# Substitutions in a minibinder against a pentapeptide repeat protein

The target was a bacterial pentapeptide repeat-containing protein, or possibly one domain of it.

Target sequence: MPYFSDQTFQTLNAADFQIGEYDSCSFVSCNFSNINFHGASFENCSFKDCDLSNAKVSGVSFQQVKFERCKILGVHFNSANPFLLEFNFQNCQLDYCNFFNLQLKKSIFQNCRLLEVDFSQTDLSGVSFVGSDLSGTVFDRTNLEKADFREAIHYRLDPETNKIKGAKFDLEGLPGLLGKWGIKIG

Starting binder sequence: GYDELLEGVEDEEAKARLIELLEKYKKTGMIEYQNQIIKIIQGLDIEDEDEKTAQGRRIMKRLREYKRELVRRGIIYSYGDIIRLLR

Modelled complex:
């Protein structure tokens, strides 16, 4: 399997990508929409200004990977290789992604759009959602201990089915914790 | 040495197997040895989940260092340079 280290790849499309091991590589302005990444491994890599919408990531290894200003719609990250899985998303669109039942402690989803994302049964202890839009995103049996929701908007979660001890919220967002009781605030 | 790298591994049989596989990986960089190492790491009975993760990361860092050394010695190649020349 090909091994790539310390390389910067610019303006690739899916046909240019070679399945392999990527170590400390950067992908800039690449169009990987609908790519099948099966068999690829990324460690200490970054994606900047890329489109990974509808990428297939079954069995893909992501270790210490950063995404900046990427469009990542409808990706099933729950099918990725769970070994040492770690993400840092900054200013990304992650609508319709699935993170079901993953271990993502201290992961970062900062200034992201996270519409209708599934975080059910996910360990997100210590996660940052600072500045993110969480409209329609599902938290069910999710570990959110010490999670940071400051400047995040449109989140709704049940404090009784999720672990939220030590989590940080803005006052304006607290109604998002009360939806199960059907109260009116105003 | 392996003593510091594997100090969190209490299972002596697992430790001996890891050392053997680490030496084979150091010489070859073969993915098959890495896969076997990962399987052993995942099966370690380390109660503290944060400590288990840290142990895995230390071993993976060592594997990366070994593979980079093989590239520096010309035993294996980084494929990225070849792809750029073909563009």
């Amino acid at each position: 399997m090909p091994y790539f280290s310390d390389q910067t790849f610019q303006t690739l499309n899916a046909a240019d990508f070679q399945i392999g091991e990527y170590d400390s590589c950067s992908f800039v302005s690449c169009n990987f929409s609908n790519i099948n990444f099966h068999g690829a491994s990324f460690e200490n890599c970054s994606f900047k200004d890329c489109d990974l919408s509808n990428a297939k990531v079954s069995g893909v290894s992501f270790q210490q990977v950063k995404f900046e200003r990427c469009k990542i719609l409808g990706v099933h990250f729950n099918s990725a290789n769970p070994f040492l899985l770690e993400f840092n998303f900054q200013n990304c669109q992650l609508d319709y992604c699935n993170f079901f039942n993953l271990q993502l402690k201290k992961s970062i989803f900062q200034n992201c759009r996270l519409l209708e994302v599934d975080f059910s049964q996910t360990d997100l202890s210590g996660v940052s959602f600072v500045g993110s839009d969480l409209s329609g995103t599902v938290f069910d049996r999710t570990n959110l201990e010490k999670a940071d929701f400051r400047e995040a908007i449109h989140y709704r979660l049940d404090p009784e089915t999720n672990k939220i001890k030590g989590a940080k919220f803005d006052l304006e967002g607290l109604p998002g914790l009360l939806g199960k009781w059907g109260i009116k605030i105003g | 040495g392996y003593d510091e790298l594997l100090e969190g591994v209490e299972d002596e049989e697992a430790k001996a197997r890891l050392i053997e596989l680490l030496e084979k990986y150091k010489k070859t960089g073969m993915i098959e040895y890495q896969n076997q190492i990962i399987k052993i790491i995942q099966g370690l009975d380390i109660e503290d989940e944060d400590e288990k993760t840290a142990q895995g990361r230390r071993i993976m860092k060592r594997l990366r260092e070994y593979k980079r050394e093989l590239v520096r010695r010309g035993i294996i190649y980084s494929y990225g340079d070849i792809i750029r020349l073909l563009r």

All structures and changes in binding were predicted computationally, and none was measured experimentally.

## The target's N-terminus and neighboring glutamates

In the first round, E49S and Y79E together left predicted binding essentially unchanged. In the binder's third helix, Ser49 formed a hydrogen bond to target Lys105, which Glu49 had only grazed. In the fourth helix, Glu79 lost the tyrosine's packing against target Gln18, but still lay against Pro2 and Phe4 and kept the backbone hydrogen bond to Tyr3. The starting design remained the parent sequence.

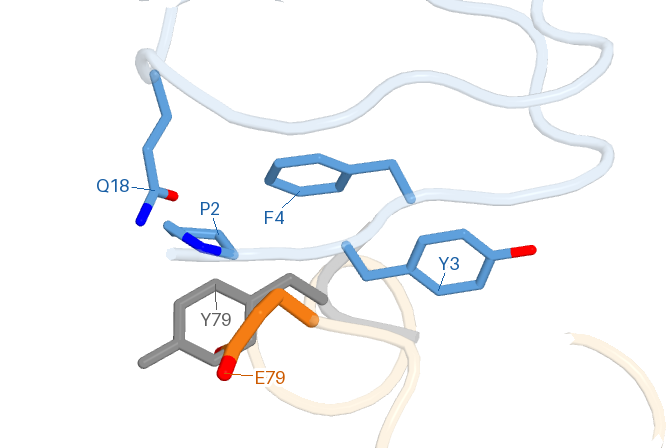
Y79E beside target Pro2, Tyr3, Phe4 and Gln18, with the old side chain in gray, the new one in orange and target residues in blue. In every panel, a dashed line is a polar contact in that particular model; the description keeps to bonds found in a majority of the models.

The second round introduced Q34K, which gave a better predicted binder. Gln34, in the binder's second helix, had scarcely reached target Glu21, whereas the lysine formed salt bridges with Glu21 and Glu43. Binder Ile31 also gained packing against target Met1. A positive charge probably suited this acidic patch better than a neutral amide, and the variant became the parent sequence.

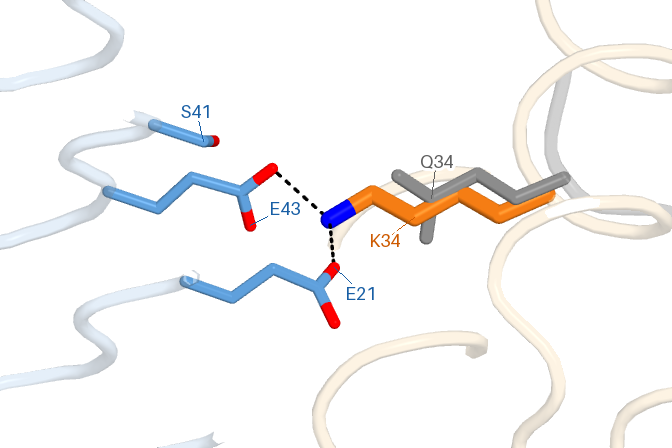
Q34K with target Glu21, Ser41 and Glu43.

The pairing of R64I and S78T in round three was computed to be unfavorable. Arg64, in the third helix, had packed against target Asp23 and Glu43 and formed a salt bridge with the latter; isoleucine made little contact with either. In the binder's loop, Thr78 rested on target Tyr3 but lacked the serine's hydrogen bond to the Ser5 backbone. Either loss could have been responsible, and neither substitution was kept.

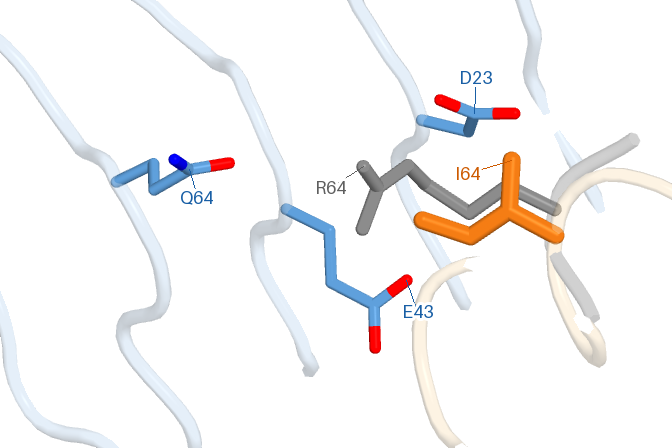
R64I with target Asp23, Glu43 and Gln64.

Round four combined I31Q with Y79Q and was computed to be neutral, so the parent sequence stood. In the second helix, Gln31 gave up the isoleucine's packing against target Met1 and Glu21, retaining only a marginal contact with Glu21. Binder Gln79 reproduced the tyrosine's packing against target Pro2 and Phe4 and its backbone bond to Tyr3.

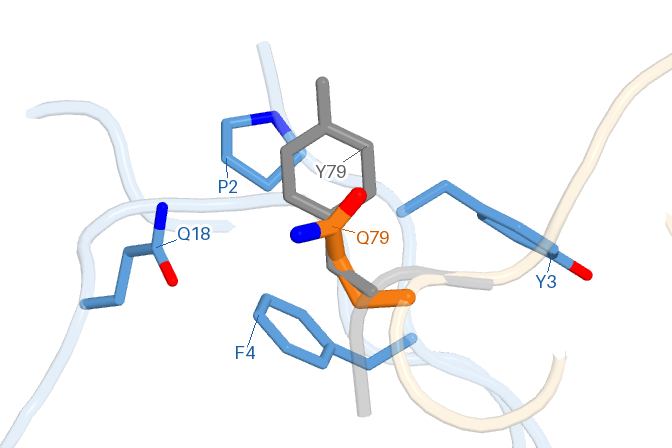
Y79Q with target Pro2, Tyr3, Phe4 and Gln18.

The Y79F variant of round five was expected to bind about as well as the parent sequence and was not adopted. Phenylalanine preserved the contacts with target Pro2, Tyr3 and Phe4, suggesting that the hydroxyl was dispensable. The tolerance of position 79 may have reflected its main-chain hydrogen bond, which required no particular side chain.

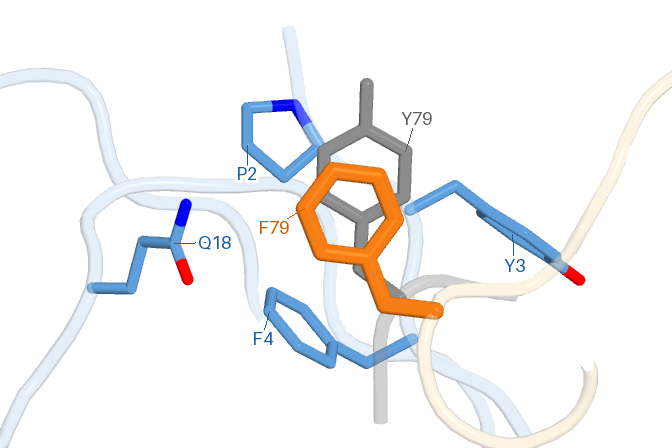
Y79F with target Pro2, Tyr3, Phe4 and Gln18.

## The basic face of the binder's third helix

Round six tested R64N, with no appreciable change in predicted binding. The asparagine exchanged the arginine's packing and its salt bridge to target Glu43 for a hydrogen bond to target Asp23. That bridge therefore appeared replaceable, at least by another polar contact. The parent sequence retained Arg64.

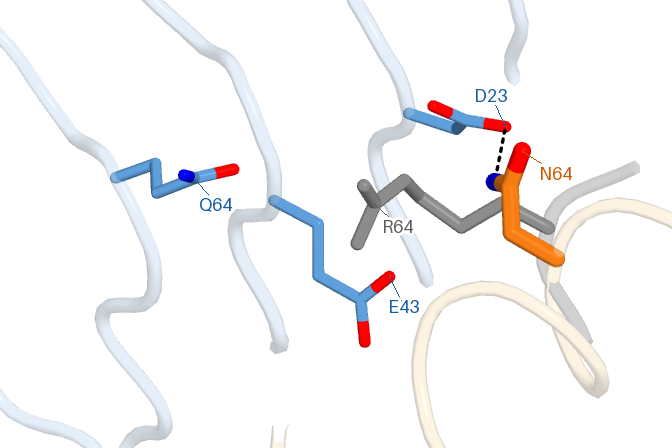
R64N with target Asp23, Glu43 and Gln64.

In round seven, K67R produced a poorer predicted binder and was discarded. Like the lysine, arginine lay against target Tyr3 and formed a salt bridge with Glu21. Binder Ile31 lost its contact with target Met1, but the same loss had been tolerated in round four, so the contacts did not readily explain the result.

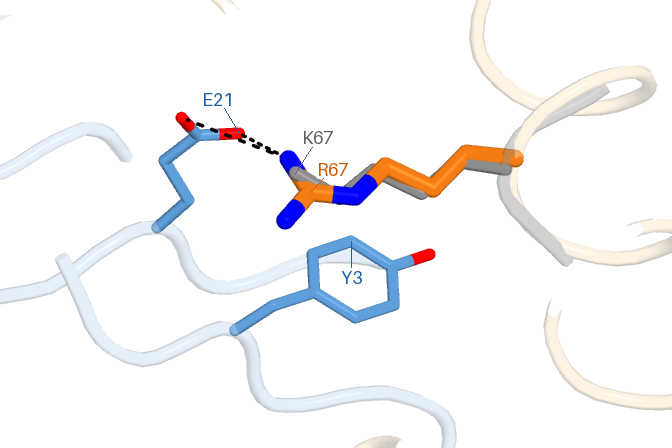
K67R with target Tyr3 and Glu21.

With R68Y, in round eight, the design was expected to be a much weaker binder. Arg68 had formed salt bridges with target Asp6 and Asp23, whereas tyrosine only brushed Asp6. The contact between binder Ile31 and target Met1 also disappeared. An uncharged aromatic ring was presumably a poor partner for these carboxylates.

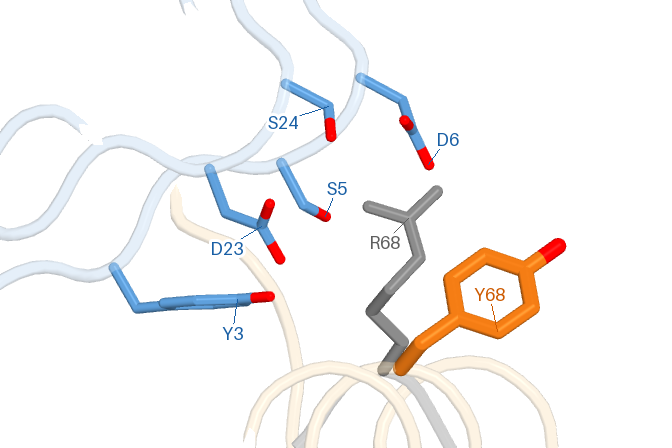
R68Y with target Asp6, Asp23, Ser24 and their neighbors.

Round nine placed R68H at the same site and was computed to be unfavorable, although less severely. Histidine made a hydrogen bond to target Asp6 in place of the salt bridges. Being shorter than arginine and mostly neutral, it probably compensated only in part. Arg68 stayed in the parent sequence.

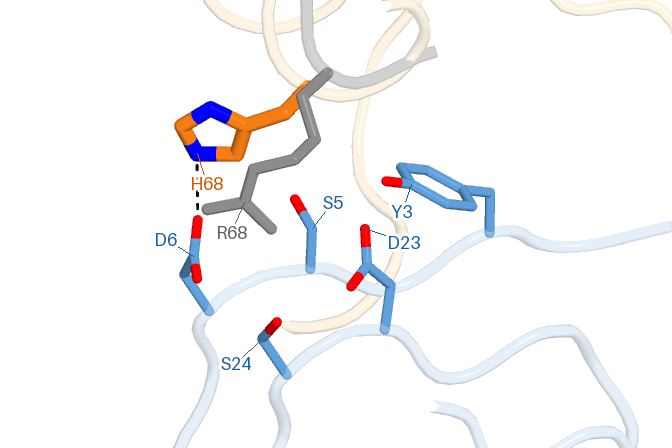
R68H with target Asp6, Asp23, Ser24 and their neighbors.

## The binder's loop and its flanking helices

Round ten joined S78D to I83D, and the result was expected to be a stronger binder. In the loop, Asp78 kept the serine's hydrogen bond to the backbone of target Ser5, added one to its side chain, and packed against Tyr3 and Phe4. Position 83, in the fourth helix, had no consistent target contact before or after. The contacts thus pointed toward Asp78, but neither substitution was tested alone. Both joined Lys34 in the new parent sequence.

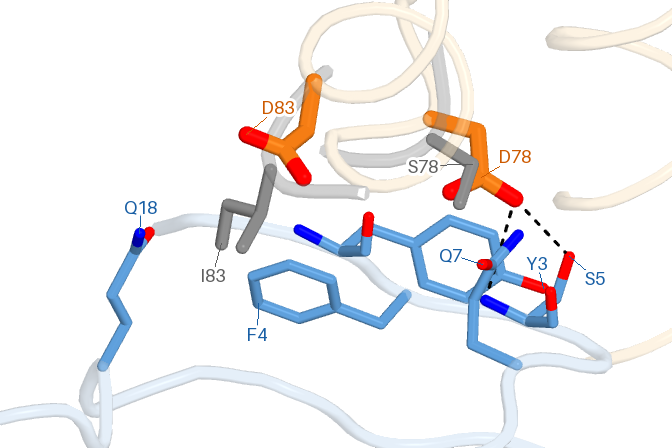
S78D and I83D with target Tyr3, Phe4, Ser5, Gln7 and Gln18.

K67F, in round eleven, gave a far poorer predicted binder. The variant could not be placed reliably on the target, so its contacts were uncertain. Lys67 had packed against target Tyr3 while pairing with Glu21, and phenylalanine had no charge to offer that glutamate.

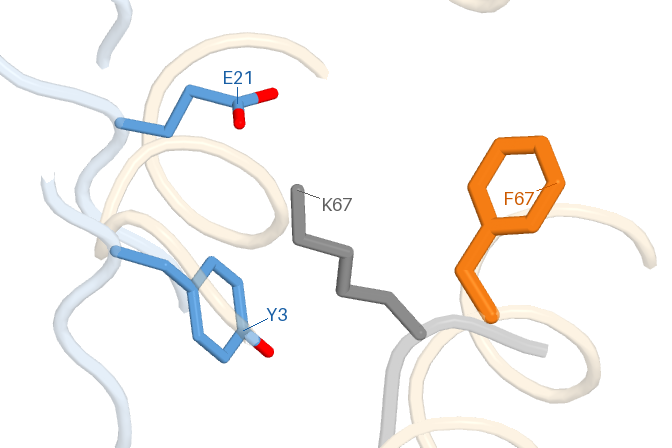
K67F, superimposed on the parent's pose, with target Tyr3 and Glu21.

In round twelve, K67L was computed to be strongly unfavorable, again without a dependable binding arrangement. An aliphatic side chain apparently could not replace the lysine's combination of packing on target Tyr3 and charge pairing with Glu21. Since arginine had also fallen short, the site seemed to require lysine's shape as well as its charge, and Lys67 was retained.

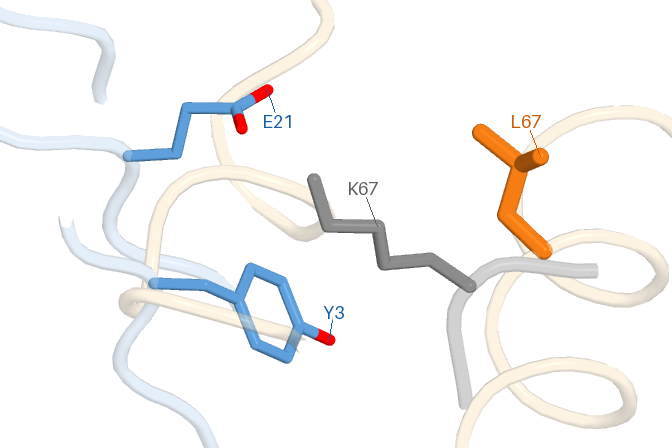
K67L, superimposed on the parent's pose, with target Tyr3 and Glu21.

Round thirteen made M60Y and R68K, both in the third helix, and yielded a poorer predicted binder. Met60 had rested on target Phe83; tyrosine extended that packing to Glu43, Gln63 and Leu84 and formed hydrogen bonds to Glu43 and Gln63. However, binder Lys34 lost its salt bridge to target Glu43. Binder Lys68 still paired with target Asp23, but lacked the arginine's bridge to Asp6 and hydrogen bond to Ser24. These losses may have outweighed the added contacts, although the effects of the substitutions could not be separated. Both were dropped.

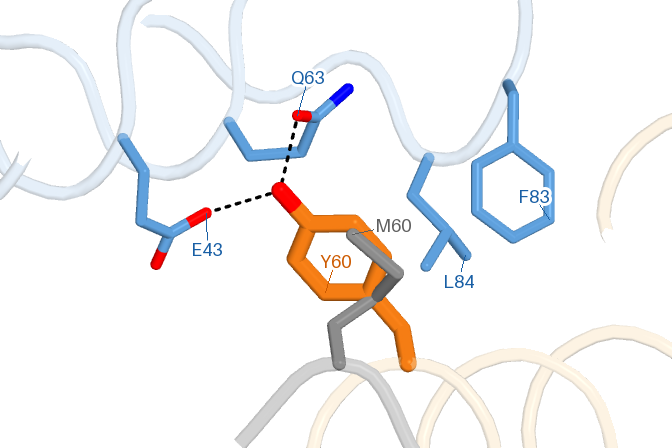
M60Y with target Glu43, Gln63, Phe83 and Leu84.

The variant of round fourteen, carrying R64L and D81E, was expected to be a weaker binder and was set aside. Leu64 packed against target Asp23 and forfeited the arginine's packing and salt bridge with Glu43. In the fourth helix, Glu81 lost the faint contact of Asp81 with target Gln7. Together with rounds three and six, this suggested that the acidic surface preferred a polar residue at binder position 64, though neither hydrophobic replacement was tested alone.

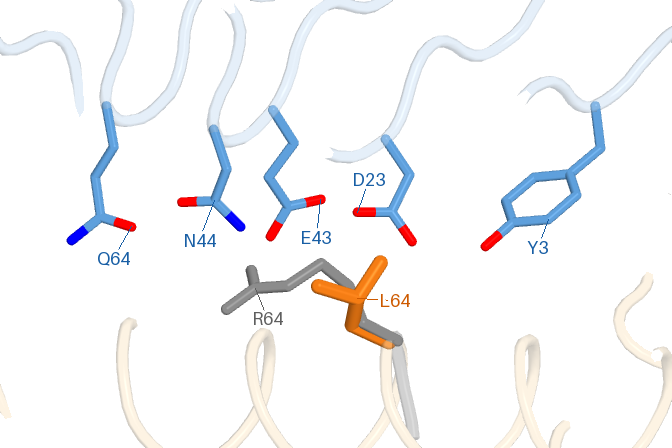
R64L with target Asp23, Glu43 and their neighbors.

## The binder's second and fourth helices at the target's N-terminus

In round fifteen, I31V made neither a better nor a poorer predicted binder, and the parent sequence was unchanged. The shorter valine still touched target Glu21 but no longer packed against Met1, while binder Asp78 lost its packing on target Tyr3. Neither lost contact appeared to contribute much.

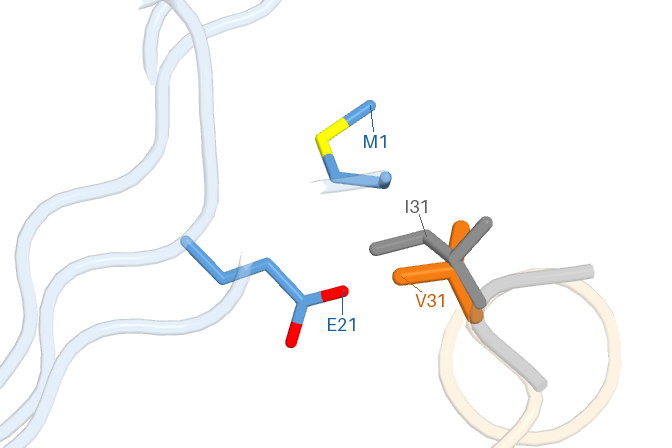
I31V with target Met1 and Glu21.

Round sixteen introduced Y79Q alone, which was computed to be favorable and was carried forward. Gln79 kept the tyrosine's packing against target Pro2 and Phe4 and its backbone bond to Tyr3. The differences lay nearby: binder Asp78 gained a hydrogen bond to target Gln7 while losing its packing on Tyr3, and binder Asp83 gained one to target Gln18. Removing the bulky ring may have let these aspartates settle against the target. Their absence could explain the neutral result in round four, although I31Q might instead have masked a benefit there.

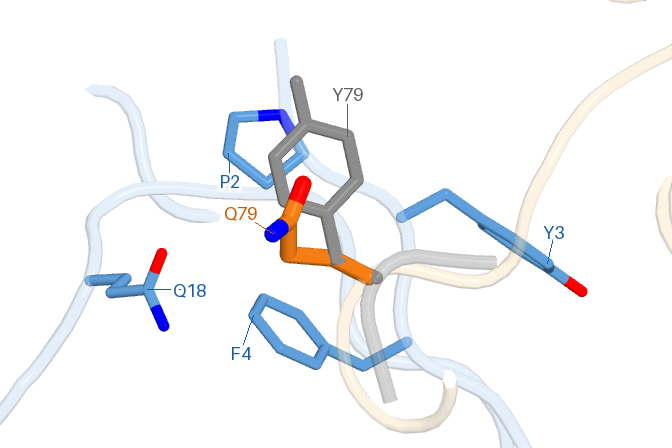
Y79Q with target Pro2, Tyr3, Phe4 and Gln18.

## The interface as a whole

The best design carried Q34K, S78D, Y79Q and I83D. Its interface was modelled with confidence, and it was expected to be a much stronger binder than the starting design.

Final binder sequence: GYDELLEGVEDEEAKARLIELLEKYKKTGMIEYKNQIIKIIQGLDIEDEDEKTAQGRRIMKRLREYKRELVRRGIIYDQGDIDRLLR

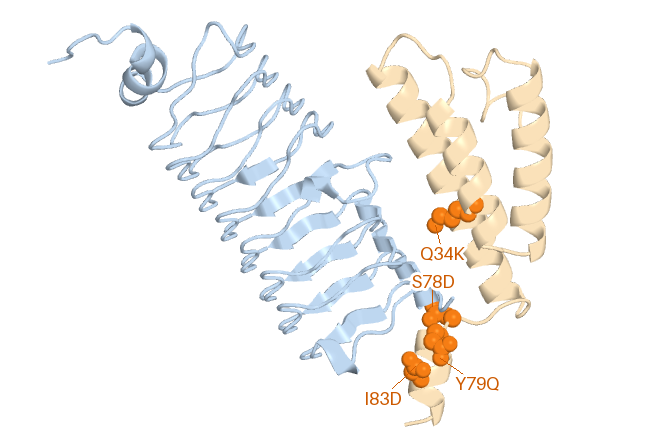
The final complex, with the target in pale blue, the binder in pale orange and side chains that differ from the starting design as orange spheres.

The predictions favored a binder that met the target's acidic surface with well-placed positive charges: Lys34 against Glu21 and Glu43, Lys67 against Glu21 and the Tyr3 ring, and Arg68 against Asp6 and Asp23. Position 64 accepted arginine or asparagine. Along the target's N-terminal segment, they favored the polar combination of binder Asp78, Gln79 and Asp83, with the backbone bond from position 79 to target Tyr3 intact.

Other contacts persisted without being tested individually. Binder Ile38, Ile41, Gln42 and Met60 packed around target Phe83, binder Val71 lay on target Tyr3, and binder Asp50 and Arg57 paired with target Lys105 and Glu86, respectively.

The predictions argued most strongly against hydrophobic residues at binder position 67 and tyrosine at 68. They also disfavored Arg67 and His68 and, less conclusively, hydrophobic residues at 64 and the combination of Tyr60 with Lys68.